Mutating an antibody Fv against a Mycolicibacterium DUF1330 protein

The target, a DUF1330 domain-containing protein from Mycolicibacterium, or possibly one domain of it: MNGERPDLEALSRLPADRPVVMVNLMKFTAQGRDGYQRYVDEATPHLKRIGARVRYAGDRRESVLGSDVWWDAIMVVEYPSPQAFIDMVTDPGYRDAHRLRNDALERHELIATTAWS

The starting antibody Fv: VH: EVQLQESGPSLVKPSQTLSLTCSVTGDSITNGYWSWIRKFPGNKLEYMGYIFLFDSTYYHPSLKSRISITRDTSKNQHYLQLSSVTTEDTATYYCANEHLEYWGEGTLVTVSA VL: DIVLTQSPATLSVTPGDSVSLSCRASQSVRKALHWYQQKSHESPRLLIKYASTLESGIPSRFSGSGSGTDFTLSINSVETEDFGMYFCQQSFGRHDTFGGGTKLEIK

A model of the two together, with the target as the first chain:
Amino acid sequence: MNGERPDLEALSRLPADRPVVMVNLMKFTAQGRDGYQRYVDEATPHLKRIGARVRYAGDRRESVLGSDVWWDAIMVVEYPSPQAFIDMVTDPGYRDAHRLRNDALERHELIATTAWS
Amino acid sequence: EVQLQESGPSLVKPSQTLSLTCSVTGDSITNGYWSWIRKFPGNKLEYMGYIFLFDSTYYHPSLKSRISITRDTSKNQHYLQLSSVTTEDTATYYCANEHLEYWGEGTLVTVSA
Amino acid sequence: DIVLTQSPATLSVTPGDSVSLSCRASQSVRKALHWYQQKSHESPRLLIKYASTLESGIPSRFSGSGSGTDFTLSINSVETEDFGMYFCQQSFGRHDTFGGGTKLEIK
């Protein structure tokens, strides 16, 4: 599934005054891990500026239950609000980071979630 | 919650390398980025740099030729090395977590002949 | 570098007074401006993040306001435990910078 542009209308339906946790599922191109590291270098100032925090990042290893999955890695990022995410991805200064990310990934999905309270 | 503690020598001679350890409890250093900050005599604070995912680092431009930040995730520690020190590097050195929410106690390092 | 200029350098007050501390940035930092307290022989303590968000555990007499270049930390009814140094910090630029500090001292 090509997720090059986030669905901003879907984000507007989330509670505006609470954090949103974005689950990134990623399959890298053959050389994509190095490109993704360059993305992280470019993206980190934007994450710092808006107060986002990486909650978890890891490689898929074993399918312990169920079918094997398509993704190589998962990254879970908390944003202080849906508007914080929108502000980052619509900032013209983020374009270079966005390009690096897209070039590194063969397939990706980005899912907004809310924590179990 | 998160606790950070700096350790290392309190006295370093000019031209030597300053080496400090930040030990972290209450969180994994694989979560977010981890920073070093120093405070000079006269209350001036300087952000030195951070380490993040994939050992990605950022360094203050004035320090880039002399600074190295590394980590050992199995020990839950990150490290500062500052080479070729002068008396102008005398400061209290702090480590801090992501977004500088929690700081260590700080360690005074004096650079003196 | 984004230069943060704090004023006044020293502020002498009596407990119970309300005060405002200023931080001005040399260019817009939007809302990426944070306030810290540091008492003698202690490490900095985060008070306010992103201009106006009170950090958990910080008394409600502290508040922050501003965006862009002009920011204010307010302390309503200063208590004796509030005396010490106050620093602003920005996280908008490529690397963070700090203001020179305001010393809050007893009159």

The site runs along a helical stretch of the target from Arg33 to Ile50, through a turn at Gly51 and Ala52, and into a strand from Arg53 to Ala57, with Met75 and Asp91 nearby. At the start, CDR-H2 lies against the helix, CDR-H3 meets the turn and target Arg53, and the VL loops gather around the helix's end. Numbering is sequential along each chain, and binder residues are marked VH or VL.

All structures and effects on binding here come from computation, with nothing measured. Each mutant is made from, and compared with, the best design so far, called the parent sequence.

Following VH E101W + VL Y50Q, the target is predicted to be bound less well than by the parent sequence. In CDR-H3, VH Glu101 forms a salt bridge with target Arg53, whereas tryptophan can only lean against it. In CDR-L2, VL Tyr50 touches target Ile50 and Gly51 and hydrogen-bonds to the backbone of Lys48 and Gly51; glutamine keeps the Ile50 contact and bonds to the Arg49 backbone instead. This mutant alone cannot assign the blame, and both mutations are dropped.

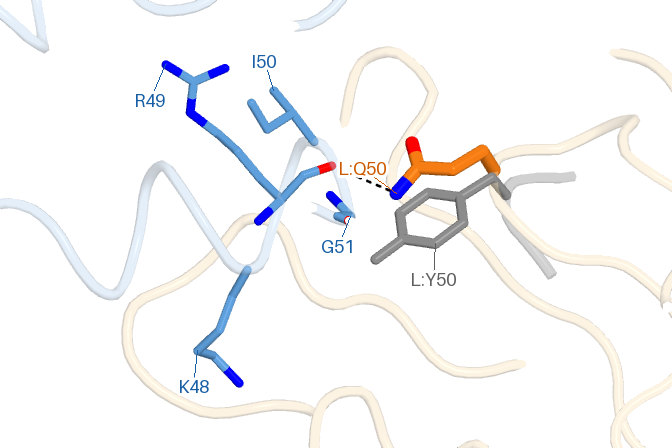
VL Y50Q beside target Lys48, Arg49, Ile50 and Gly51, with the old side chain gray, the new one orange and target residues blue. Dashes in these pictures mark polar contacts in a single prediction; only those that persist from model to model count as bonds in the text.

With VH H99A, predicted affinity falls far below that of the parent sequence. VH His99, in CDR-H3, rests against target Lys48 and Gly51 and hydrogen-bonds to the Ala52 backbone. Alanine makes no lasting contact. The hydrogen bond from VH Phe54 to target Gln37 and the contact of VL Arg94 with target Pro45 also vanish, suggesting that the histidine steadies the wider interface. It stays.

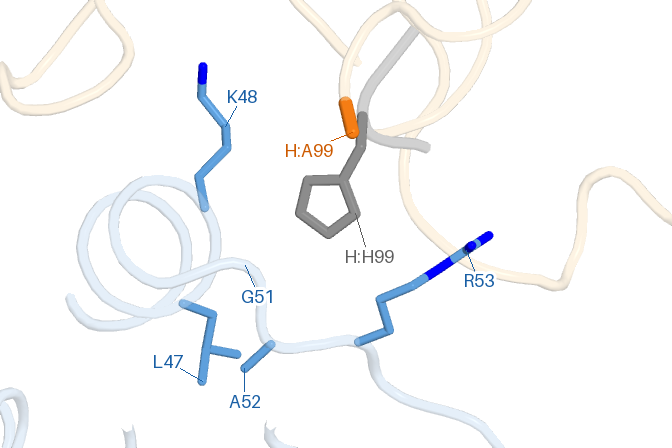
VH H99A with target Lys48, Gly51 and Ala52.

The short version for VH Y33W + VH F54M: better predicted binding. In CDR-H1, VH Tyr33 touches only target Lys48, while the larger tryptophan also covers Thr44 and Leu47, plausibly burying more of the helix. In CDR-H2, methionine keeps the phenylalanine's contacts with target Tyr36 and Gln37, including the backbone hydrogen bond, but gives up Val40. VH Leu53 shifts from target Ala57 to Val40. The credit belongs to the pair, and both mutations enter the parent sequence.

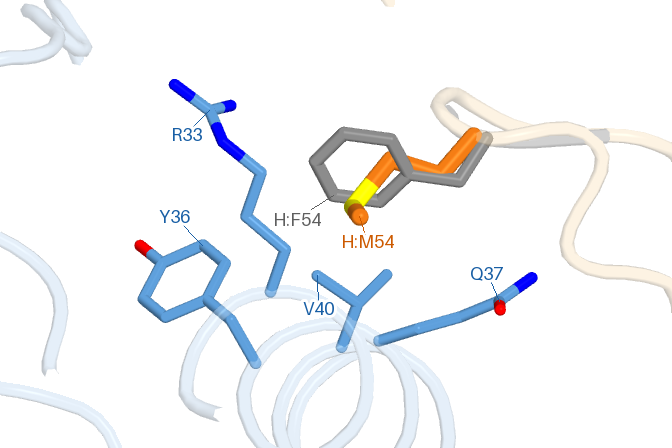
VH F54M with target Tyr36, Gln37 and Val40.

Following VL F92Y, the target should be bound about as well as by the parent sequence, according to the model. Either ring lies against target Arg49 from this CDR-L3 position, and the added hydroxyl finds no partner. VH His99 picks up a contact with target Arg53 without evident benefit. Phenylalanine is retained.

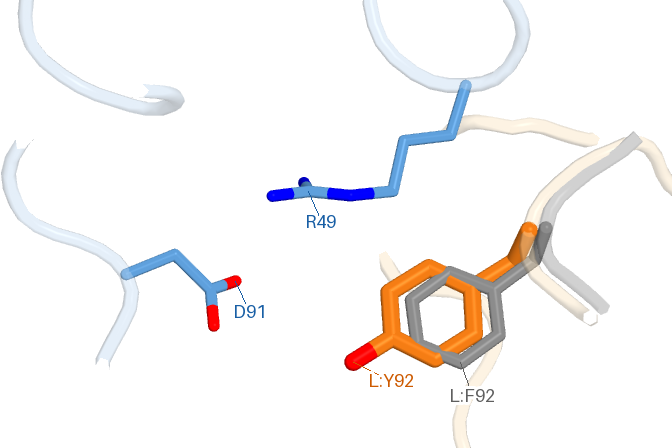
VL F92Y with target Arg49 and Asp91.

Computed affinity after VH E98D increases over the parent sequence. Both acids at this CDR-H3 position lie against target Arg53 and form a salt bridge with it. What is new is a backbone-to-backbone hydrogen bond between VH Gly32 and target Val54. Aspartate is one methylene shorter, which may let CDR-H1 settle closer to the strand. The mutation is carried forward.

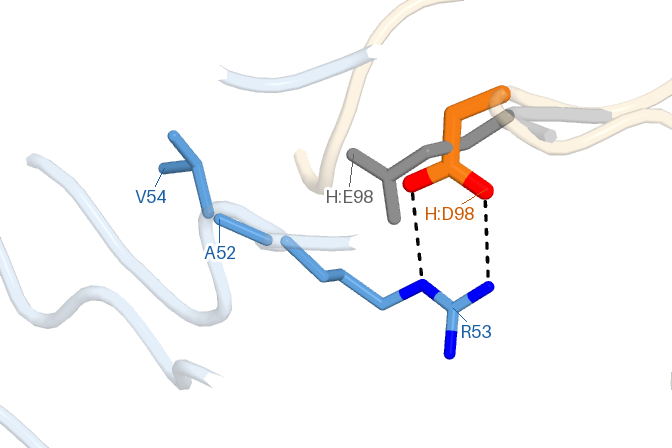
VH E98D with target Ala52, Arg53 and Val54.

For VH F52N, the prediction in brief is little change in binding. VH Phe52, in CDR-H2, covers target Val40, Thr44 and Val54; asparagine trades this for a hydrogen bond to Asp41. The VH Gly32 bond and some VH Leu53 contacts go, while VH Asn31 bonds to the backbone of target Arg55 and VH Met54 reaches Val40. Gains and losses seem to cancel, and the parent sequence stands.

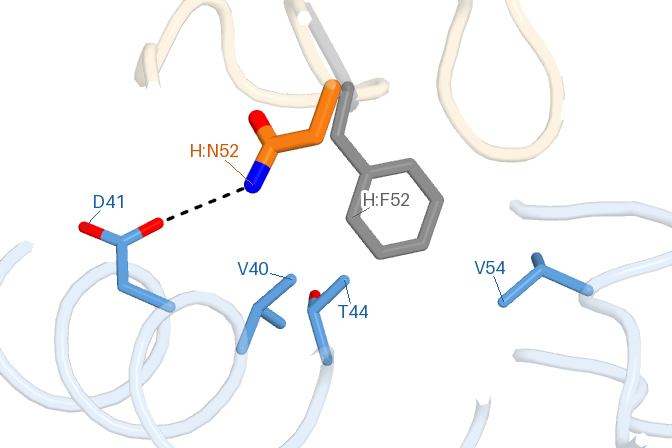
VH F52N with target Val40, Asp41, Thr44 and Val54.

Following VH S56P, the target is expected to be bound more weakly than by the parent sequence. VH Ser56 hydrogen-bonds to target Asp41, whereas proline has no donor and makes no persistent contact. Its rigid ring may also distort CDR-H2, since VH Phe52 loses target Thr44 and the neighboring CDR-H1 loses its VH Gly32 bond. Serine stays.

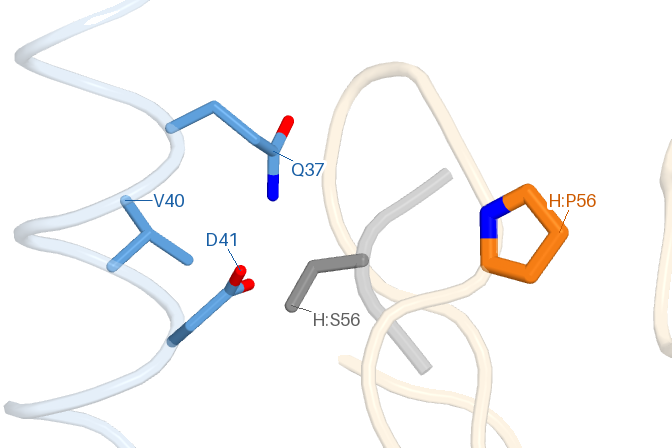
VH S56P with target Gln37, Val40 and Asp41.

With VL S91D + VL D96W, both in CDR-L3, modelled affinity drops sharply from that of the parent sequence. VL Ser91 only grazes target Lys48 and Arg49, and aspartate likewise stays at the margin. VL Asp96 forms a salt bridge with Lys48, which tryptophan replaces with uncharged contact. Several VH contacts rearrange too. Losing the charge partner and adding bulk is a plausible cause, but neither mutation is tested alone, and both are discarded.

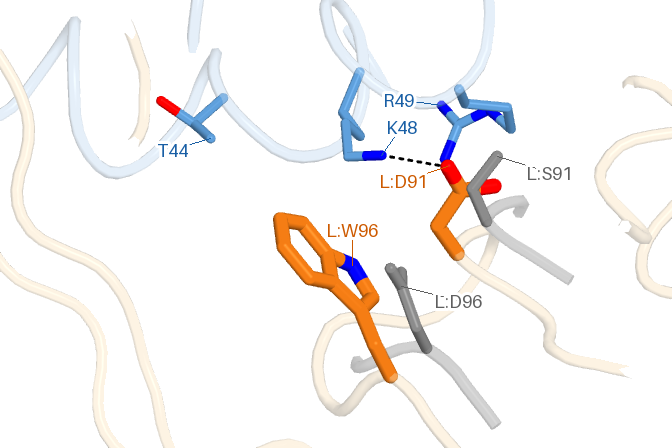
VL S91D + VL D96W with target Thr44, Lys48 and Arg49.

The short version for VH F52T: likely no change in computed binding. Threonine keeps the phenylalanine's contact with target Val40 but not those with Thr44 and Val54. The hydrogen bonds from VH Gly32 and VH Ser56 disappear, while VH Asn31 bonds to the target Arg55 backbone and VH Tyr50 reaches Lys48. As with asparagine, the neighbors appear to compensate for a smaller side chain. The mutation is not kept.

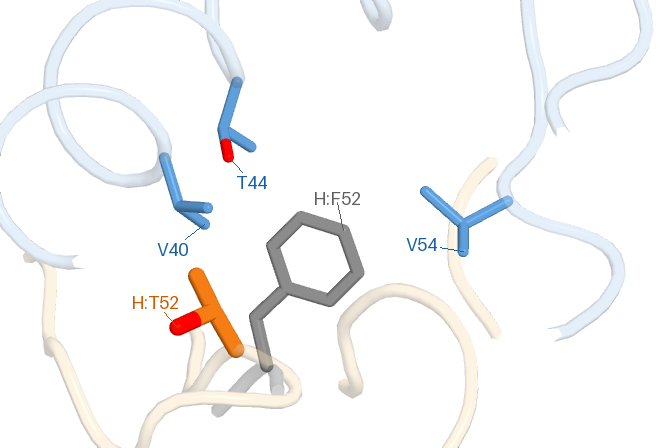
VH F52T with target Val40, Thr44 and Val54.

Following VH E101R, the target is predicted to be held less tightly than by the parent sequence. The salt bridge to target Arg53 is gone, the new arginine finds no stable partner, and the VH Gly32 bond is lost. Together with the earlier mutant carrying tryptophan here, this suggests that a negative charge is valuable opposite Arg53. Glutamate stays.

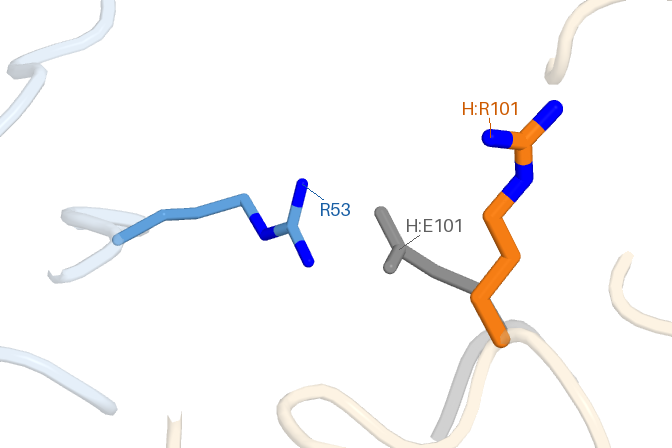
VH E101R with target Arg53.

Predicted affinity after VL F92L is maintained at about the level of the parent sequence. Leucine lies against target Arg49 as phenylalanine does. VL Arg30 also comes to touch Arg49, and VL Arg94 bonds to the backbone of target Asp41. Since phenylalanine, tyrosine and leucine all serve, an aromatic ring seems unnecessary. The parent sequence is unchanged.

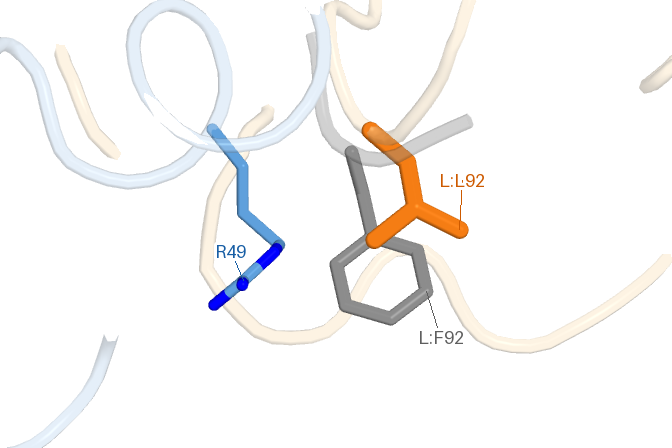
VL F92L with target Arg49.

In brief, VH N31T + VH D98E gives much the same predicted binding. VH Asn31, in CDR-H1, only skims the target strand, whereas threonine touches Val54 and Tyr56 and hydrogen-bonds to the Val54 backbone. The restored glutamate keeps the salt bridge to target Arg53, but the VH Gly32 bond goes. Because glutamate fared worse than aspartate earlier, threonine may be offsetting a loss, though it is not tested alone. Neither is adopted.

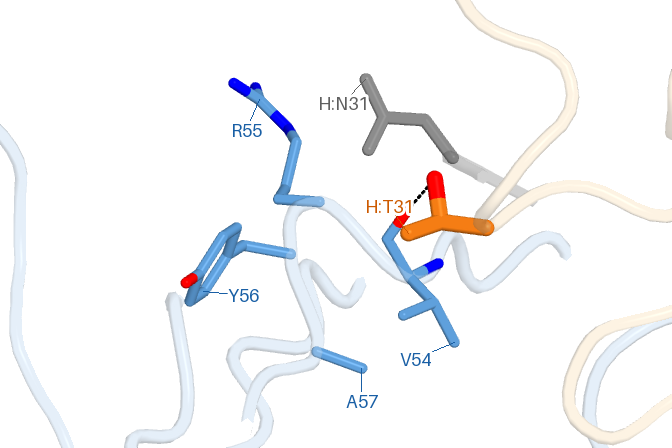
VH N31T with target Val54, Arg55 and Tyr56.

Following VL Y50L, the model has the target bound about as well as by the parent sequence. Leucine keeps the contacts with target Ile50 and Gly51 but cannot make the tyrosine's hydrogen bonds to the Lys48 and Gly51 backbone. VH Tyr50 gains a contact with Lys48. Those bonds apparently add little on balance, perhaps because water can replace them. Tyrosine remains.

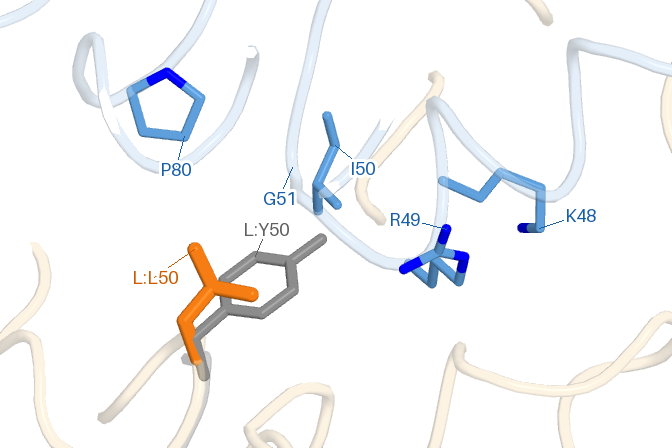
VL Y50L with target Lys48, Ile50 and Gly51.

With VH F52H, predicted affinity rises above that of the parent sequence. Histidine keeps the phenylalanine's contacts with target Val40 and Thr44 and adds a hydrogen bond to Thr44. It lets go of target Val54, which VH Leu53 takes up while leaving Met75, and VL Asp96 now also lies against target Lys48. Asparagine and threonine bring no gain here, so the advantage probably comes from combining a ring with a well-placed polar atom. The mutation joins the parent sequence.

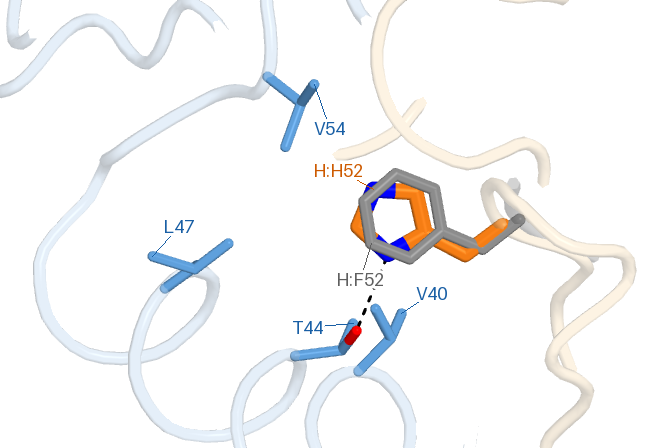
VH F52H with target Val40, Thr44 and Val54.

The short version for VH Y50N: weaker predicted binding. VH Tyr50, in CDR-H2, rests on target Thr44, while the shorter asparagine loses that contact and merely brushes Lys48. New contacts from VH Asn31 to target Arg55 and from VH Leu53 to Met75 do not make up the difference. The ring probably helps fill the space against the helix, and it is retained.

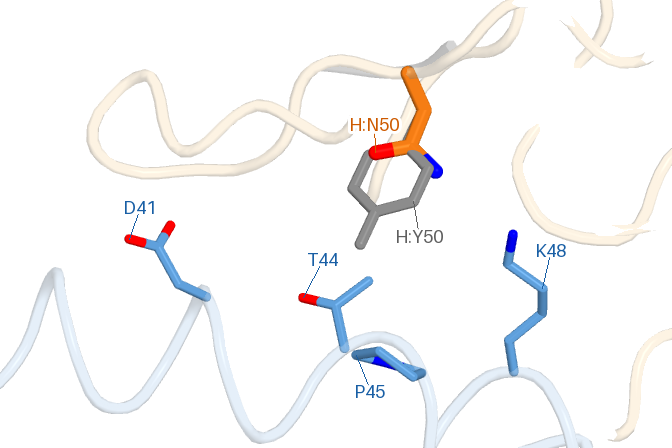
VH Y50N with target Thr44 and Lys48.

Following VL Y50R, the target is expected to be bound about as well as by the parent sequence. Arginine keeps the contact with target Ile50, loses Gly51, and swaps the tyrosine's hydrogen bonds for one to the Arg49 backbone. Glutamine does the same in the first mutant, which hints that VH E101W was the costly mutation there. The parent sequence keeps its tyrosine.

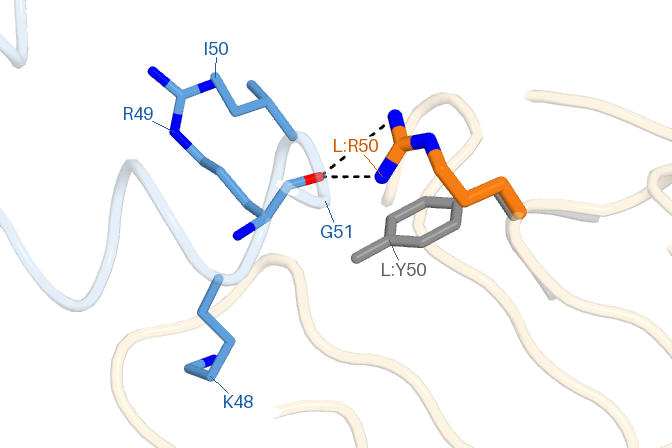
VL Y50R with target Lys48, Arg49, Ile50 and Gly51.

Computed affinity after VH N97A stays close to that of the parent sequence. In CDR-H3, VH Asn97 has only a marginal contact with target Arg53, and alanine has none that lasts. VL Asp96 loses its close packing against target Lys48 but keeps the salt bridge. The asparagine seems to contribute little, and the mutation is not carried forward.

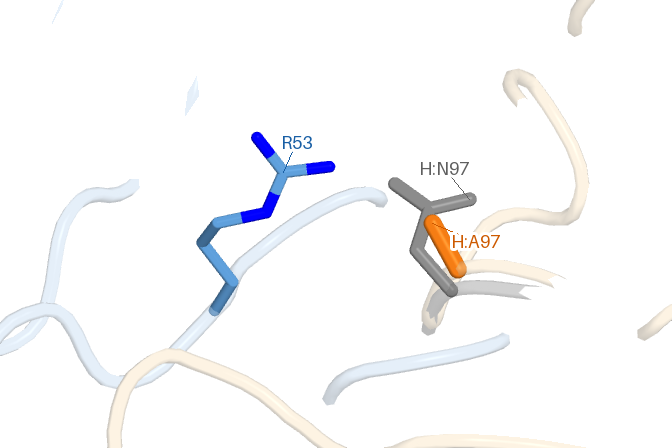
VH N97A with target Arg53.

For VL R30K, the prediction in brief is no real change in binding. VL Arg30, in CDR-L1, forms a salt bridge with target Asp91 but also sits near the like charge of target Arg49. Lysine engages neither consistently, so an attraction and a repulsion may be removed together. Arginine stays.

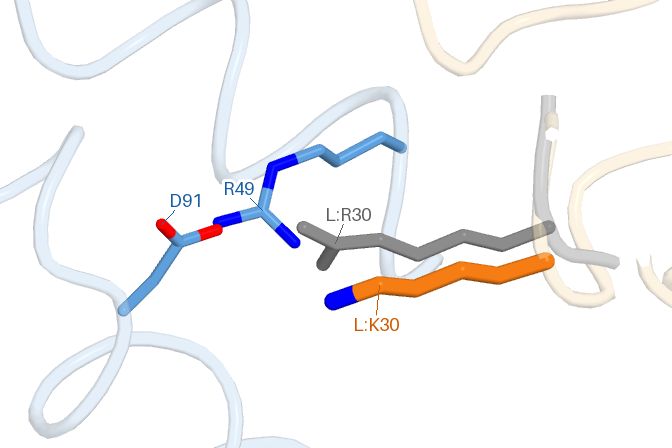
VL R30K with target Arg49 and Asp91.

The best design overall carries VH Y33W + F52H + F54M + E98D, with VL unchanged. It is predicted to bind far better than the starting Fv, and its interface is modelled with confidence.

Its sequence: VH: EVQLQESGPSLVKPSQTLSLTCSVTGDSITNGWWSWIRKFPGNKLEYMGYIHLMDSTYYHPSLKSRISITRDTSKNQHYLQLSSVTTEDTATYYCANDHLEYWGEGTLVTVSA VL: DIVLTQSPATLSVTPGDSVSLSCRASQSVRKALHWYQQKSHESPRLLIKYASTLESGIPSRFSGSGSGTDFTLSINSVETEDFGMYFCQQSFGRHDTFGGGTKLEIK

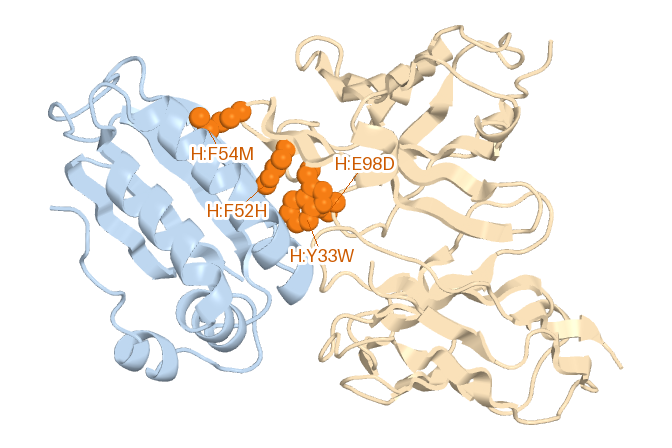
The final complex, with the target pale blue, the binder pale orange and the side chains that differ from the start as orange spheres.

Along the target helix, the predictions favor broad side chains around Val40, Thr44 and Leu47: tyrosine at VH 50, a histidine that can hydrogen-bond at VH 52, and tryptophan at VH 33, supported only together with methionine at VH 54. At the turn they strongly favor histidine at VH 99. The target's positive charges are best met with acids: aspartate at VH 98 and glutamate at VH 101 for Arg53 and, on less direct evidence, aspartate at VL 96 for Lys48.

VL 30, VL 50, VL 92 and VH 97 tolerate the single substitutions tried, without predicted gain. The changes to avoid are shrinking VH His99 or VH Tyr50, putting proline in place of VH Ser56, placing a positive charge opposite target Arg53, and probably trading the acids at VH 101 or VL 96 for bulky rings.